Researcher: The target is an aspartyl protease family protein from a Candidatus Rokubacteria bacterium, possibly just one domain of it, and the binder is a nanobody.

Target sequence: MGQFSIKLRIWPAHTPEKGQQLEFLVDTGAAYTVVPRSILDAIGCLPSTKRTVVLPDGREEIWDLTYIVMALGGEEAPTPCLMGPSNGLTLLGAVTLEQFGLGVDPLHRRLVPVRAPIA

Starting nanobody: EVQLVESGGGLVQTGDSLRLSCAASGSIYDDAAMAWFRQAPGKQRELVARVYGESVIKYADFAKVRFTISRDTAKQTVYLQMSSLRPEDTAVYYCAVIEARRTYWGQGTQVTVSS

A model of the two together, with the target as the first chain:
Amino acid sequence: MGQFSIKLRIWPAHTPEKGQQLEFLVDTGAAYTVVPRSILDAIGCLPSTKRTVVLPDGREEIWDLTYIVMALGGEEAPTPCLMGPSNGLTLLGAVTLEQFGLGVDPLHRRLVPVRAPIA
Amino acid sequence: EVQLVESGGGLVQTGDSLRLSCAASGSIYDDAAMAWFRQAPGKQRELVARVYGESVIKYADFAKVRFTISRDTAKQTVYLQMSSLRPEDTAVYYCAVIEARRTYWGQGTQVTVSS
């Protein structure tokens, strides 16, 4: 399967000048976007709430959740972001992709437009 | 710094087609989109079409049927194929590169559609 990365700029809503470009692994298996906590701390993102996460070994943990602004495809939008381990992965998750109206074509390693479902 | 060079504008008649081209010099970030905007006299600049990568495309409502945007990522070039042109399409057409928190603009190319 074709995993791929994309370089995206993120910033805190209140201090956009503190933004940073990061390389995100595109991972529709992750619900939320994840950024290492050390990066989020350095740009001034504060925890907003918490979420239970399921680790690869099946254990559950409670992680802080913050909100970042992300630029993608000529649009900018706030998106929820888990504050992950400082030495961990930077992941672009399904919630963020859905907010931008995007899905993944893994065979061609690219983002594609999708229609948002209405329940 | 990104510089944009538009070409392909001119005077045409109602019903004609034109293809606009815009080449970007310099490095474009992965998160950048390329776009065409237009501004008619006395009106605000408006989006015509925007493309991210080669397949994530948005059109203004007036452009959906008659205009096609495409992008050659290897050449850093965006195109606007305009068909069935009408006098109301008369405007200066601007190429843009939209990066996070920064937009680069070309100088514009005039498209004039006569009756």

What is the site like?

Modeller: It combines strands and loops, with both hydrophobic and charged side chains. The starting nanobody has no reliable placement there. All structures and outcomes here are computed, and none reflects a measured affinity. Numbering is sequential along each chain, and residues are the nanobody's unless I assign them to the target.

Researcher: Is Y29T, in CDR1, a predicted upgrade for binding?

Modeller: Yes, a large one, and it becomes the working design. The nanobody now settles on the target, yet T29 makes no lasting contact, so the contacts don't explain the gain.

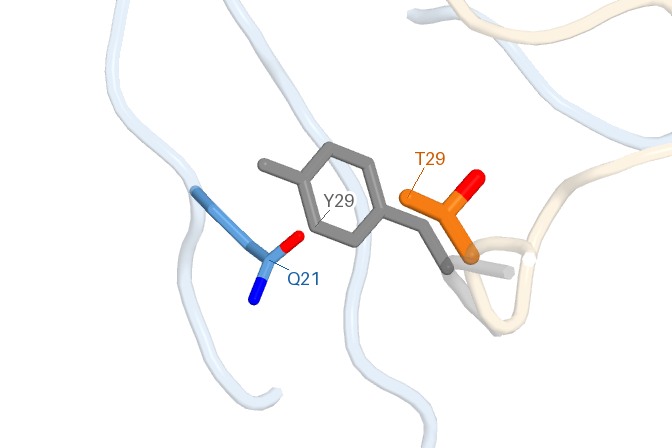
Y29T near target Q21, with the old side chain gray, the new one orange and target residues blue. Here and below, any dashes link polar atoms that lie close in one sampled model; the text follows the consensus of the predictions, so the two can differ.

Researcher: Is modelled binding worse or better with R50K+S55T, in CDR2?

Modeller: Much worse, with no dependable pose. R50 normally hydrogen-bonds to the target's G73 backbone, lies against its G74 and forms a salt bridge with its E75. Lysine keeps the charge but has less reach and fewer hydrogen-bond donors. That may matter, though S55 changes too.

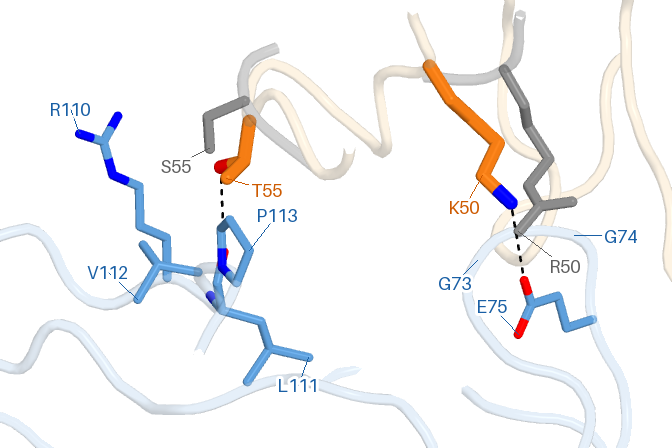
R50K+S55T with target G73 to E75 and R110 to P113.

Researcher: Judge G53I, also in CDR2: does predicted binding drop?

Modeller: Yes, steeply, and the placement becomes uncertain. G53 has no stable contact to lose. Perhaps this version of the loop needs glycine's flexibility.

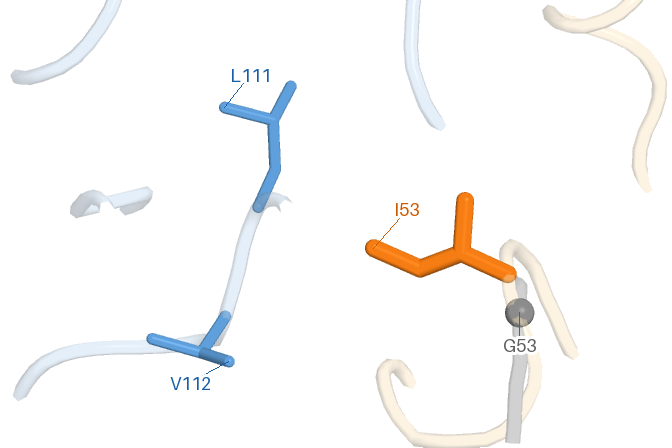
G53I near target L111 and V112.

Researcher: Is S55T alone modelled as a stronger binder than the working design, or a weaker one?

Modeller: A weaker one. Serine only grazes target L111, V112 and P113, while threonine rests on P113. A100 and R101 gain contacts, but neighbouring V56 loses its packing against target L102 and V112, which may be the greater cost.

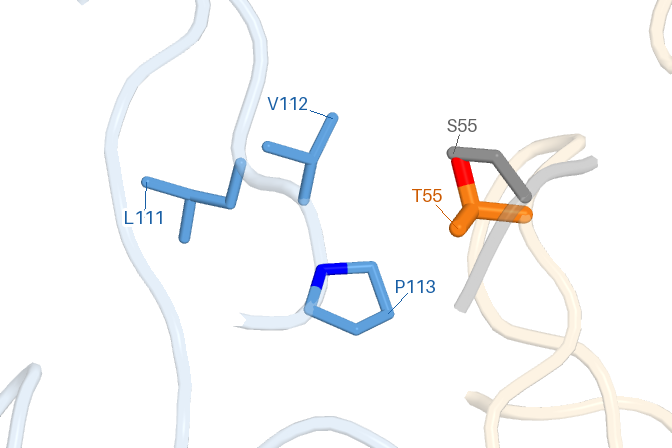
S55T with target L111, V112 and P113.

Researcher: Suppose someone swaps in Y52W+S55T, both in CDR2. Is that an expected upgrade?

Modeller: No, a downgrade. W52 extends tyrosine's contacts with target L72 and G73 to G74 and L111. T55 lies against target R110 and hydrogen-bonds to the L111 backbone. However, D31 and R50 both lose hydrogen bonds to the target's G73 backbone, and A33 loses its packing there. The gains seem not to repay that.

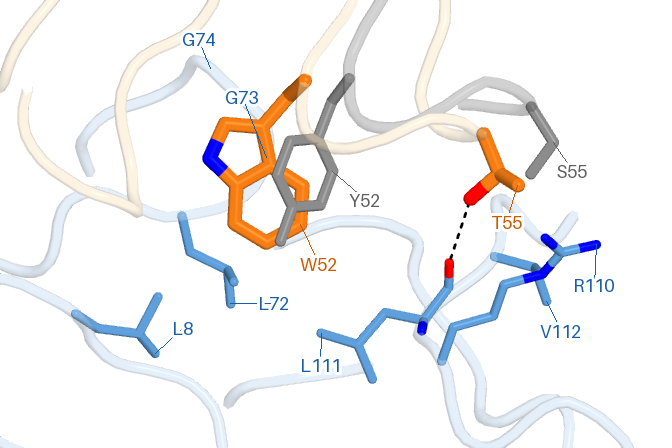
Y52W+S55T with target L72 to G74 and R110 to V112.

Researcher: With R50K+S55D+A100K, is predicted binding tightened or loosened?

Modeller: Greatly loosened, by the look of it, with no settled pose. A100, in CDR3, normally touches target R9, so lysine could bring repulsion. D55 puts a charge near hydrophobic target residues, and R50 is replaced too, so the blame can't be assigned.

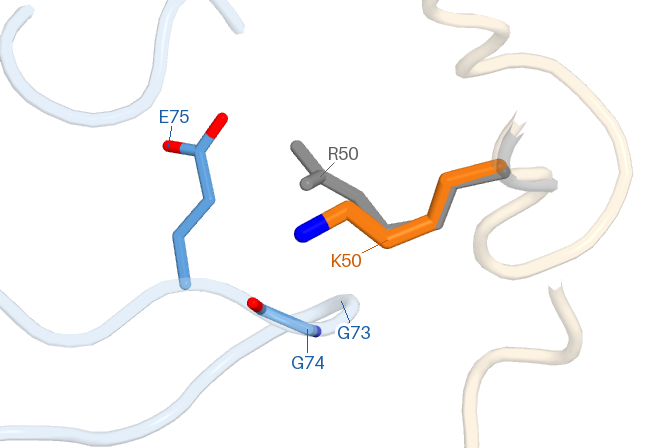
R50K laid onto the earlier design's pose, with target G73, G74 and E75.

Researcher: Is D30G+D31E+A33T, in CDR1, a predicted upgrade?

Modeller: No, a large downgrade, without a reliable placement. D30 normally lies against target K7 and hydrogen-bonds to its backbone, while D31 and A33 meet target G73. Removing one side chain and enlarging two may spoil that close fit.

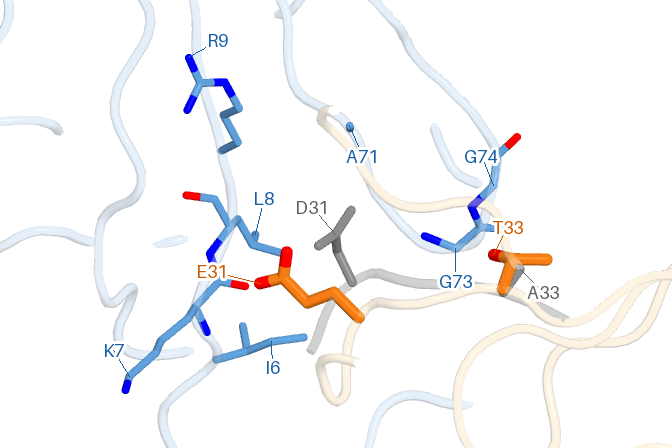
D31E and A33T laid onto the earlier design's pose, with target I6 to R9, G73 and G74.

Researcher: Is modelled binding worse or better with R50K+Y52W?

Modeller: Worse, though a pose survives. K50 keeps the salt bridge to target E75, but its hydrogen bond moves from the target's G73 backbone to G74. W52 adds contacts with target I6 and L111. So lysine can fit, but the extra packing may not make up for losing arginine's geometry.

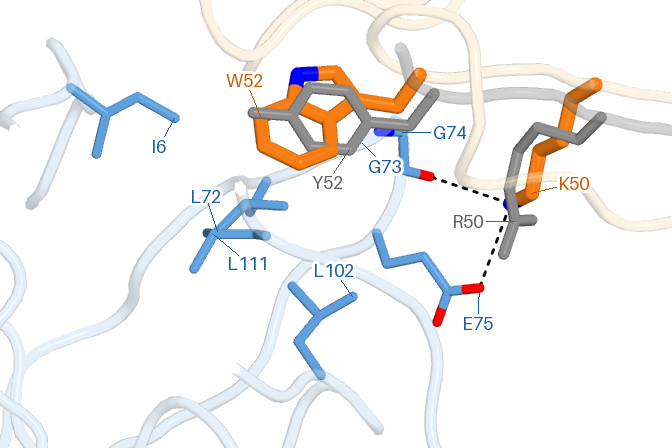
R50K+Y52W with target I6, L72 to E75 and L111.

Researcher: Judge I98F, in CDR3: does predicted binding drop?

Modeller: Yes, sharply, leaving no trustworthy pose. I98 sits against target G74. Glycine lets a partner come close to the backbone, and a rigid aromatic ring is plausibly too bulky for that spot.

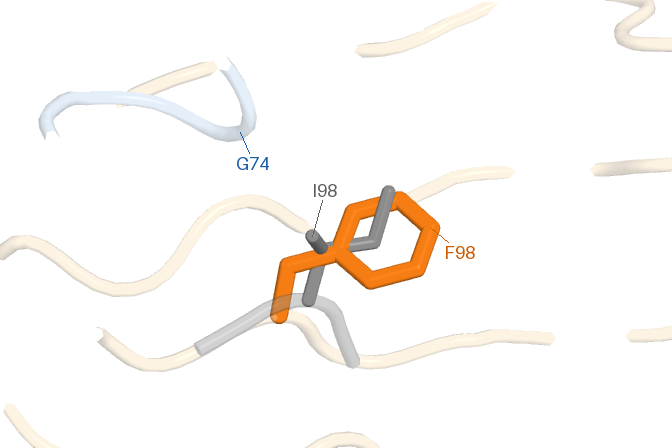
I98F laid onto the earlier design's pose, with target G74.

Researcher: Is D30V+R50K+R101I modelled as a stronger binder or a weaker one?

Modeller: A far weaker one, with no convincing placement. In CDR3, R101 lies against target W11 and P16 and hydrogen-bonds to the P16 backbone, despite the like charge of target R9 nearby. Isoleucine removes that repulsion but lacks arginine's reach. The contacts of D30 and R50 are at risk too, so the cause is unresolved.

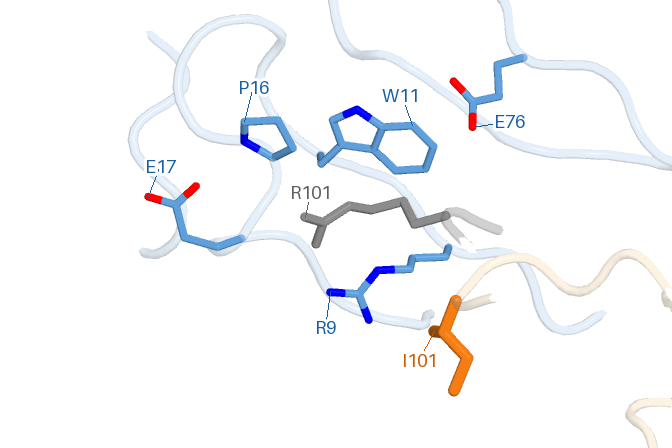
R101I laid onto the earlier design's pose, with target R9, W11, P16 and E76.

Researcher: Suppose someone swaps in T29Y+Y52W+S55T. Is that an expected upgrade?

Modeller: Yes, and it becomes the working design. Y29 rests on target R9, which T29 doesn't engage. D31 gains a salt bridge to that arginine, a hydrogen bond to its backbone and packing on target L8. W52 reaches target L111, and T55 hydrogen-bonds to that residue's backbone. Y52W+S55T loses ground without the tyrosine, so restoring it makes the difference here, perhaps by helping CDR1 settle around target R9.

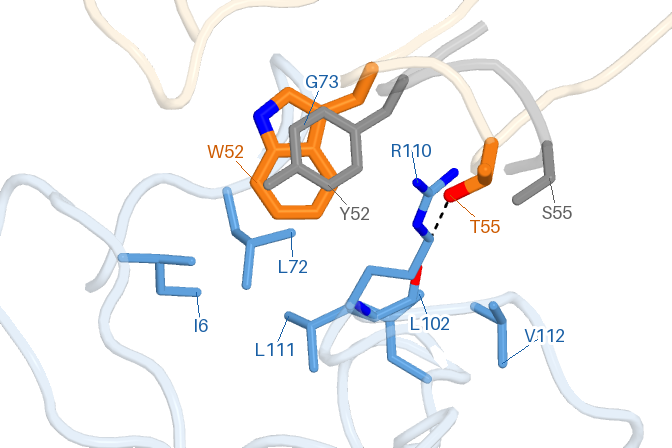
Y52W and S55T with target L72, G73 and R110 to V112.

Researcher: With Y29F+G53I, is predicted binding tightened or loosened?

Modeller: Tightened, by the look of it, and both carry forward into the working design. F29 still rests on target R9, so the hydroxyl appears dispensable. I53 only brushes target L111, but W52 gains packing on target L8, T55 on target V112, and E54 forms a salt bridge with target R110. Neither mutation can take sole credit, and G53I's earlier failure suggests that its surroundings matter.

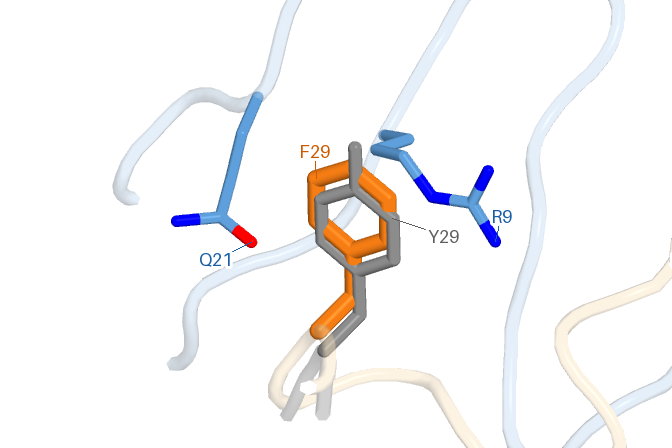
Y29F with target R9 and Q21.

Researcher: Is D31E+R50M+I98T a predicted upgrade?

Modeller: No, a severe downgrade, with no settled pose. Glutamate may be too long for D31's place beside target R9. Methionine can't reproduce R50's hydrogen bond to target G73, and threonine offers target G74 less hydrophobic surface. Any of these could contribute.

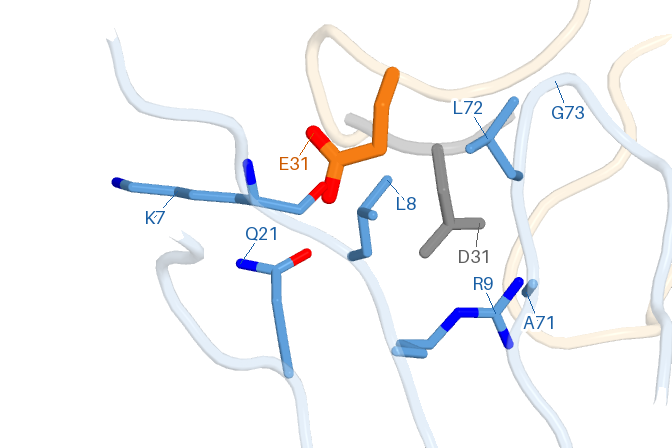
D31E laid onto the earlier design's pose, with target L8, R9, A71 and G73.

Researcher: Is modelled binding worse or better with I53L+I98F+E99Q?

Modeller: Much worse, and the placement is unreliable. I53's contact is marginal, and E99 hydrogen-bonds to target R9 through its own backbone, which glutamine could also do. I98F is the likeliest suspect, given its earlier result alone, though losing a negative charge near that arginine may also hurt.

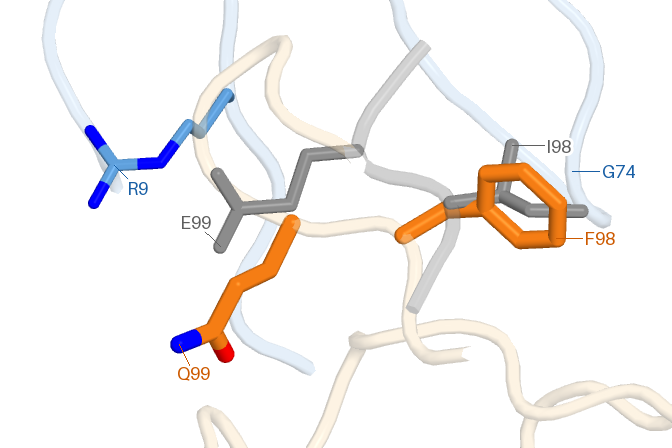
I98F and E99Q with target R9 and G74.

Researcher: Judge R101I alone: does predicted binding drop?

Modeller: Yes, heavily, with no dependable pose. In the working design, R101 lies against target W11 and P16 and forms a salt bridge with target E76. A short hydrophobic side chain probably can't replace that combination of reach and charge.

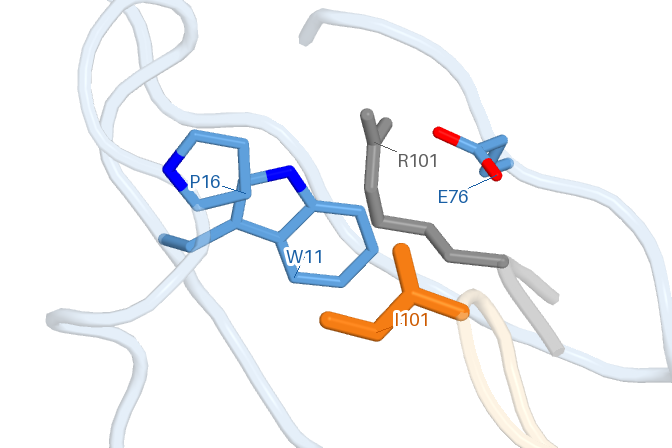
R101I with target W11, P16 and E76.

Researcher: Is D31F modelled as a stronger binder or a weaker one?

Modeller: A much weaker one, lacking a clear placement. D31 nestles against target L8, R9 and A71, pairs with R9's charge and backbone, and makes backbone hydrogen bonds to target G73 and G74. Phenylalanine removes the charge and probably crowds this junction.

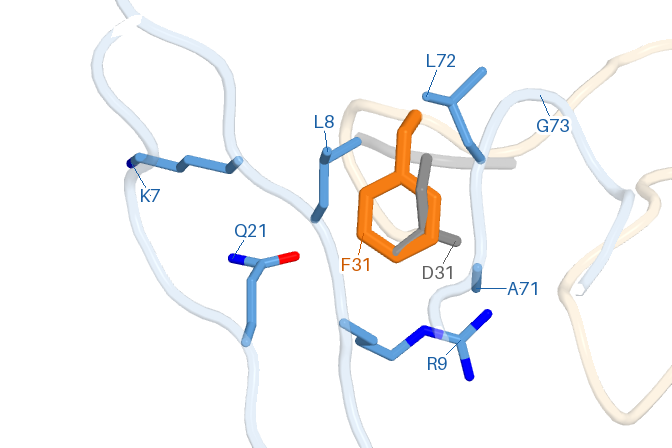
D31F laid onto the earlier design's pose, with target L8, R9, A71 and G73.

Researcher: Suppose someone swaps in I53Y. Is that an expected upgrade?

Modeller: No, a large downgrade, although a pose remains. Where isoleucine skims target L111, tyrosine lies against target I6, and R50 regains its salt bridge to target E75. But E54 loses target R110, T55 loses target V112, and E99 loses its hydrogen bond to target R9. The ring seems to buy its contact by shifting the loops.

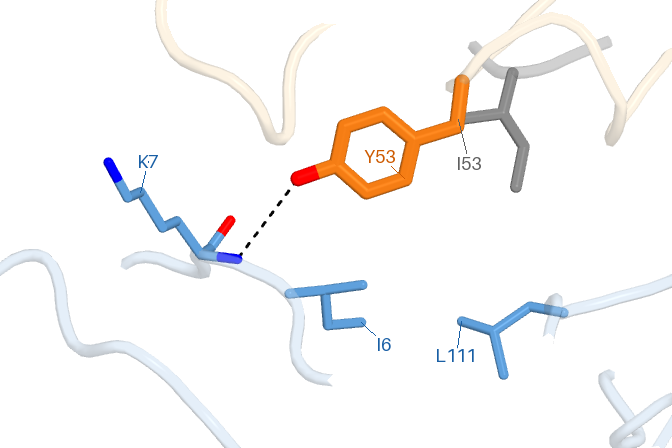
I53Y with target I6, K7 and L111.

Researcher: With D31M+A33Q, is predicted binding tightened or loosened?

Modeller: Greatly loosened, by the look of it, with no reliable pose. Methionine can't form D31's salt bridge to target R9. A33 just skims target G73 and G74, where glutamine may lack room. Their separate effects are unknown.

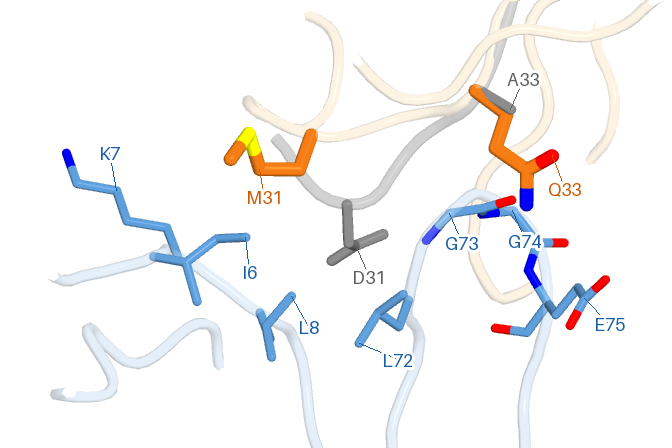
D31M+A33Q laid onto the earlier design's pose, with target L8 and L72 to E75.

Researcher: Is A32D+R50Y a predicted upgrade?

Modeller: No, a large downgrade, again without a settled placement. A32, in CDR1, lightly touches target G74, so aspartate might bury an unpaired charge. Tyrosine is unlikely to mimic R50's hydrogen bond to target G73. Either could be responsible.

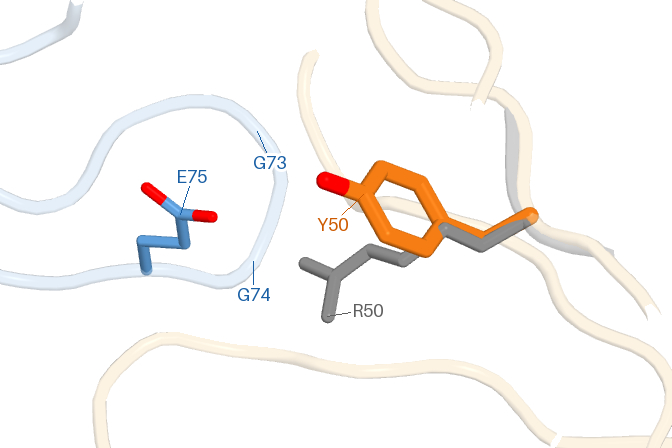
R50Y laid onto the earlier design's pose, with target G73, G74 and E75.

Researcher: Which design comes out best overall?

Modeller: The one carrying Y29F+Y52W+G53I+S55T relative to the start. Its predicted binding is far better, though confidence in the interface is only moderate.

Final nanobody: EVQLVESGGGLVQTGDSLRLSCAASGSIFDDAAMAWFRQAPGKQRELVARVWIETVIKYADFAKVRFTISRDTAKQTVYLQMSSLRPEDTAVYYCAVIEARRTYWGQGTQVTVSS

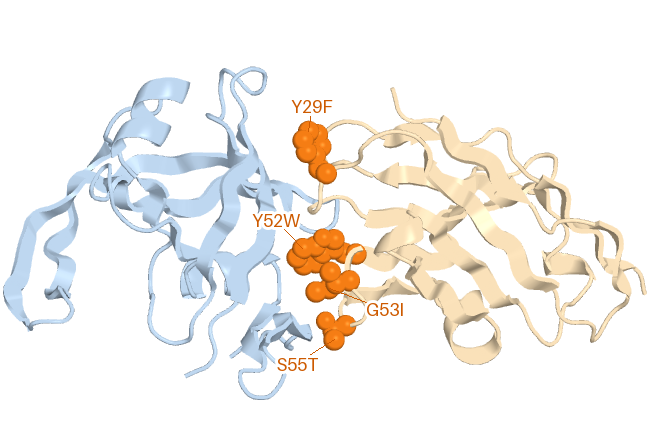
The whole final complex, with the target pale blue, the binder pale orange and side chains that differ from the start as orange spheres.

Researcher: What does this target want from a binder?

Modeller: The predictions favor a close fit around the target's G73 and G74 loop and its R9. In CDR1, that means a short acidic side chain at 31 bridging both, an aromatic ring at 29 against target R9, and D30 beside target K7.

In CDR2, they favor arginine at 50 bonding to the target's G73 backbone, and tryptophan at 52 covering target I6, L8, L72 and L111. I53, E54 and T55 line the target's R110 to V112 strand, with E54 supplying the salt bridge. The mutations at 29, 52, 53 and 55 succeed in combination and shouldn't be assumed to transfer singly.

In CDR3, they favor isoleucine at 98 against target G74, backbone hydrogen bonds from 99 and 100, and arginine at 101 spanning target W11, P16 and E76.

They disfavor aromatic bulk at 31, 53 and 98, and a short hydrophobic side chain at 101. Replacing R50 or enlarging A32 or A33 also fares poorly, though only alongside other mutations. Above all, they tend to disfavor new packing that costs existing hydrogen bonds and salt bridges.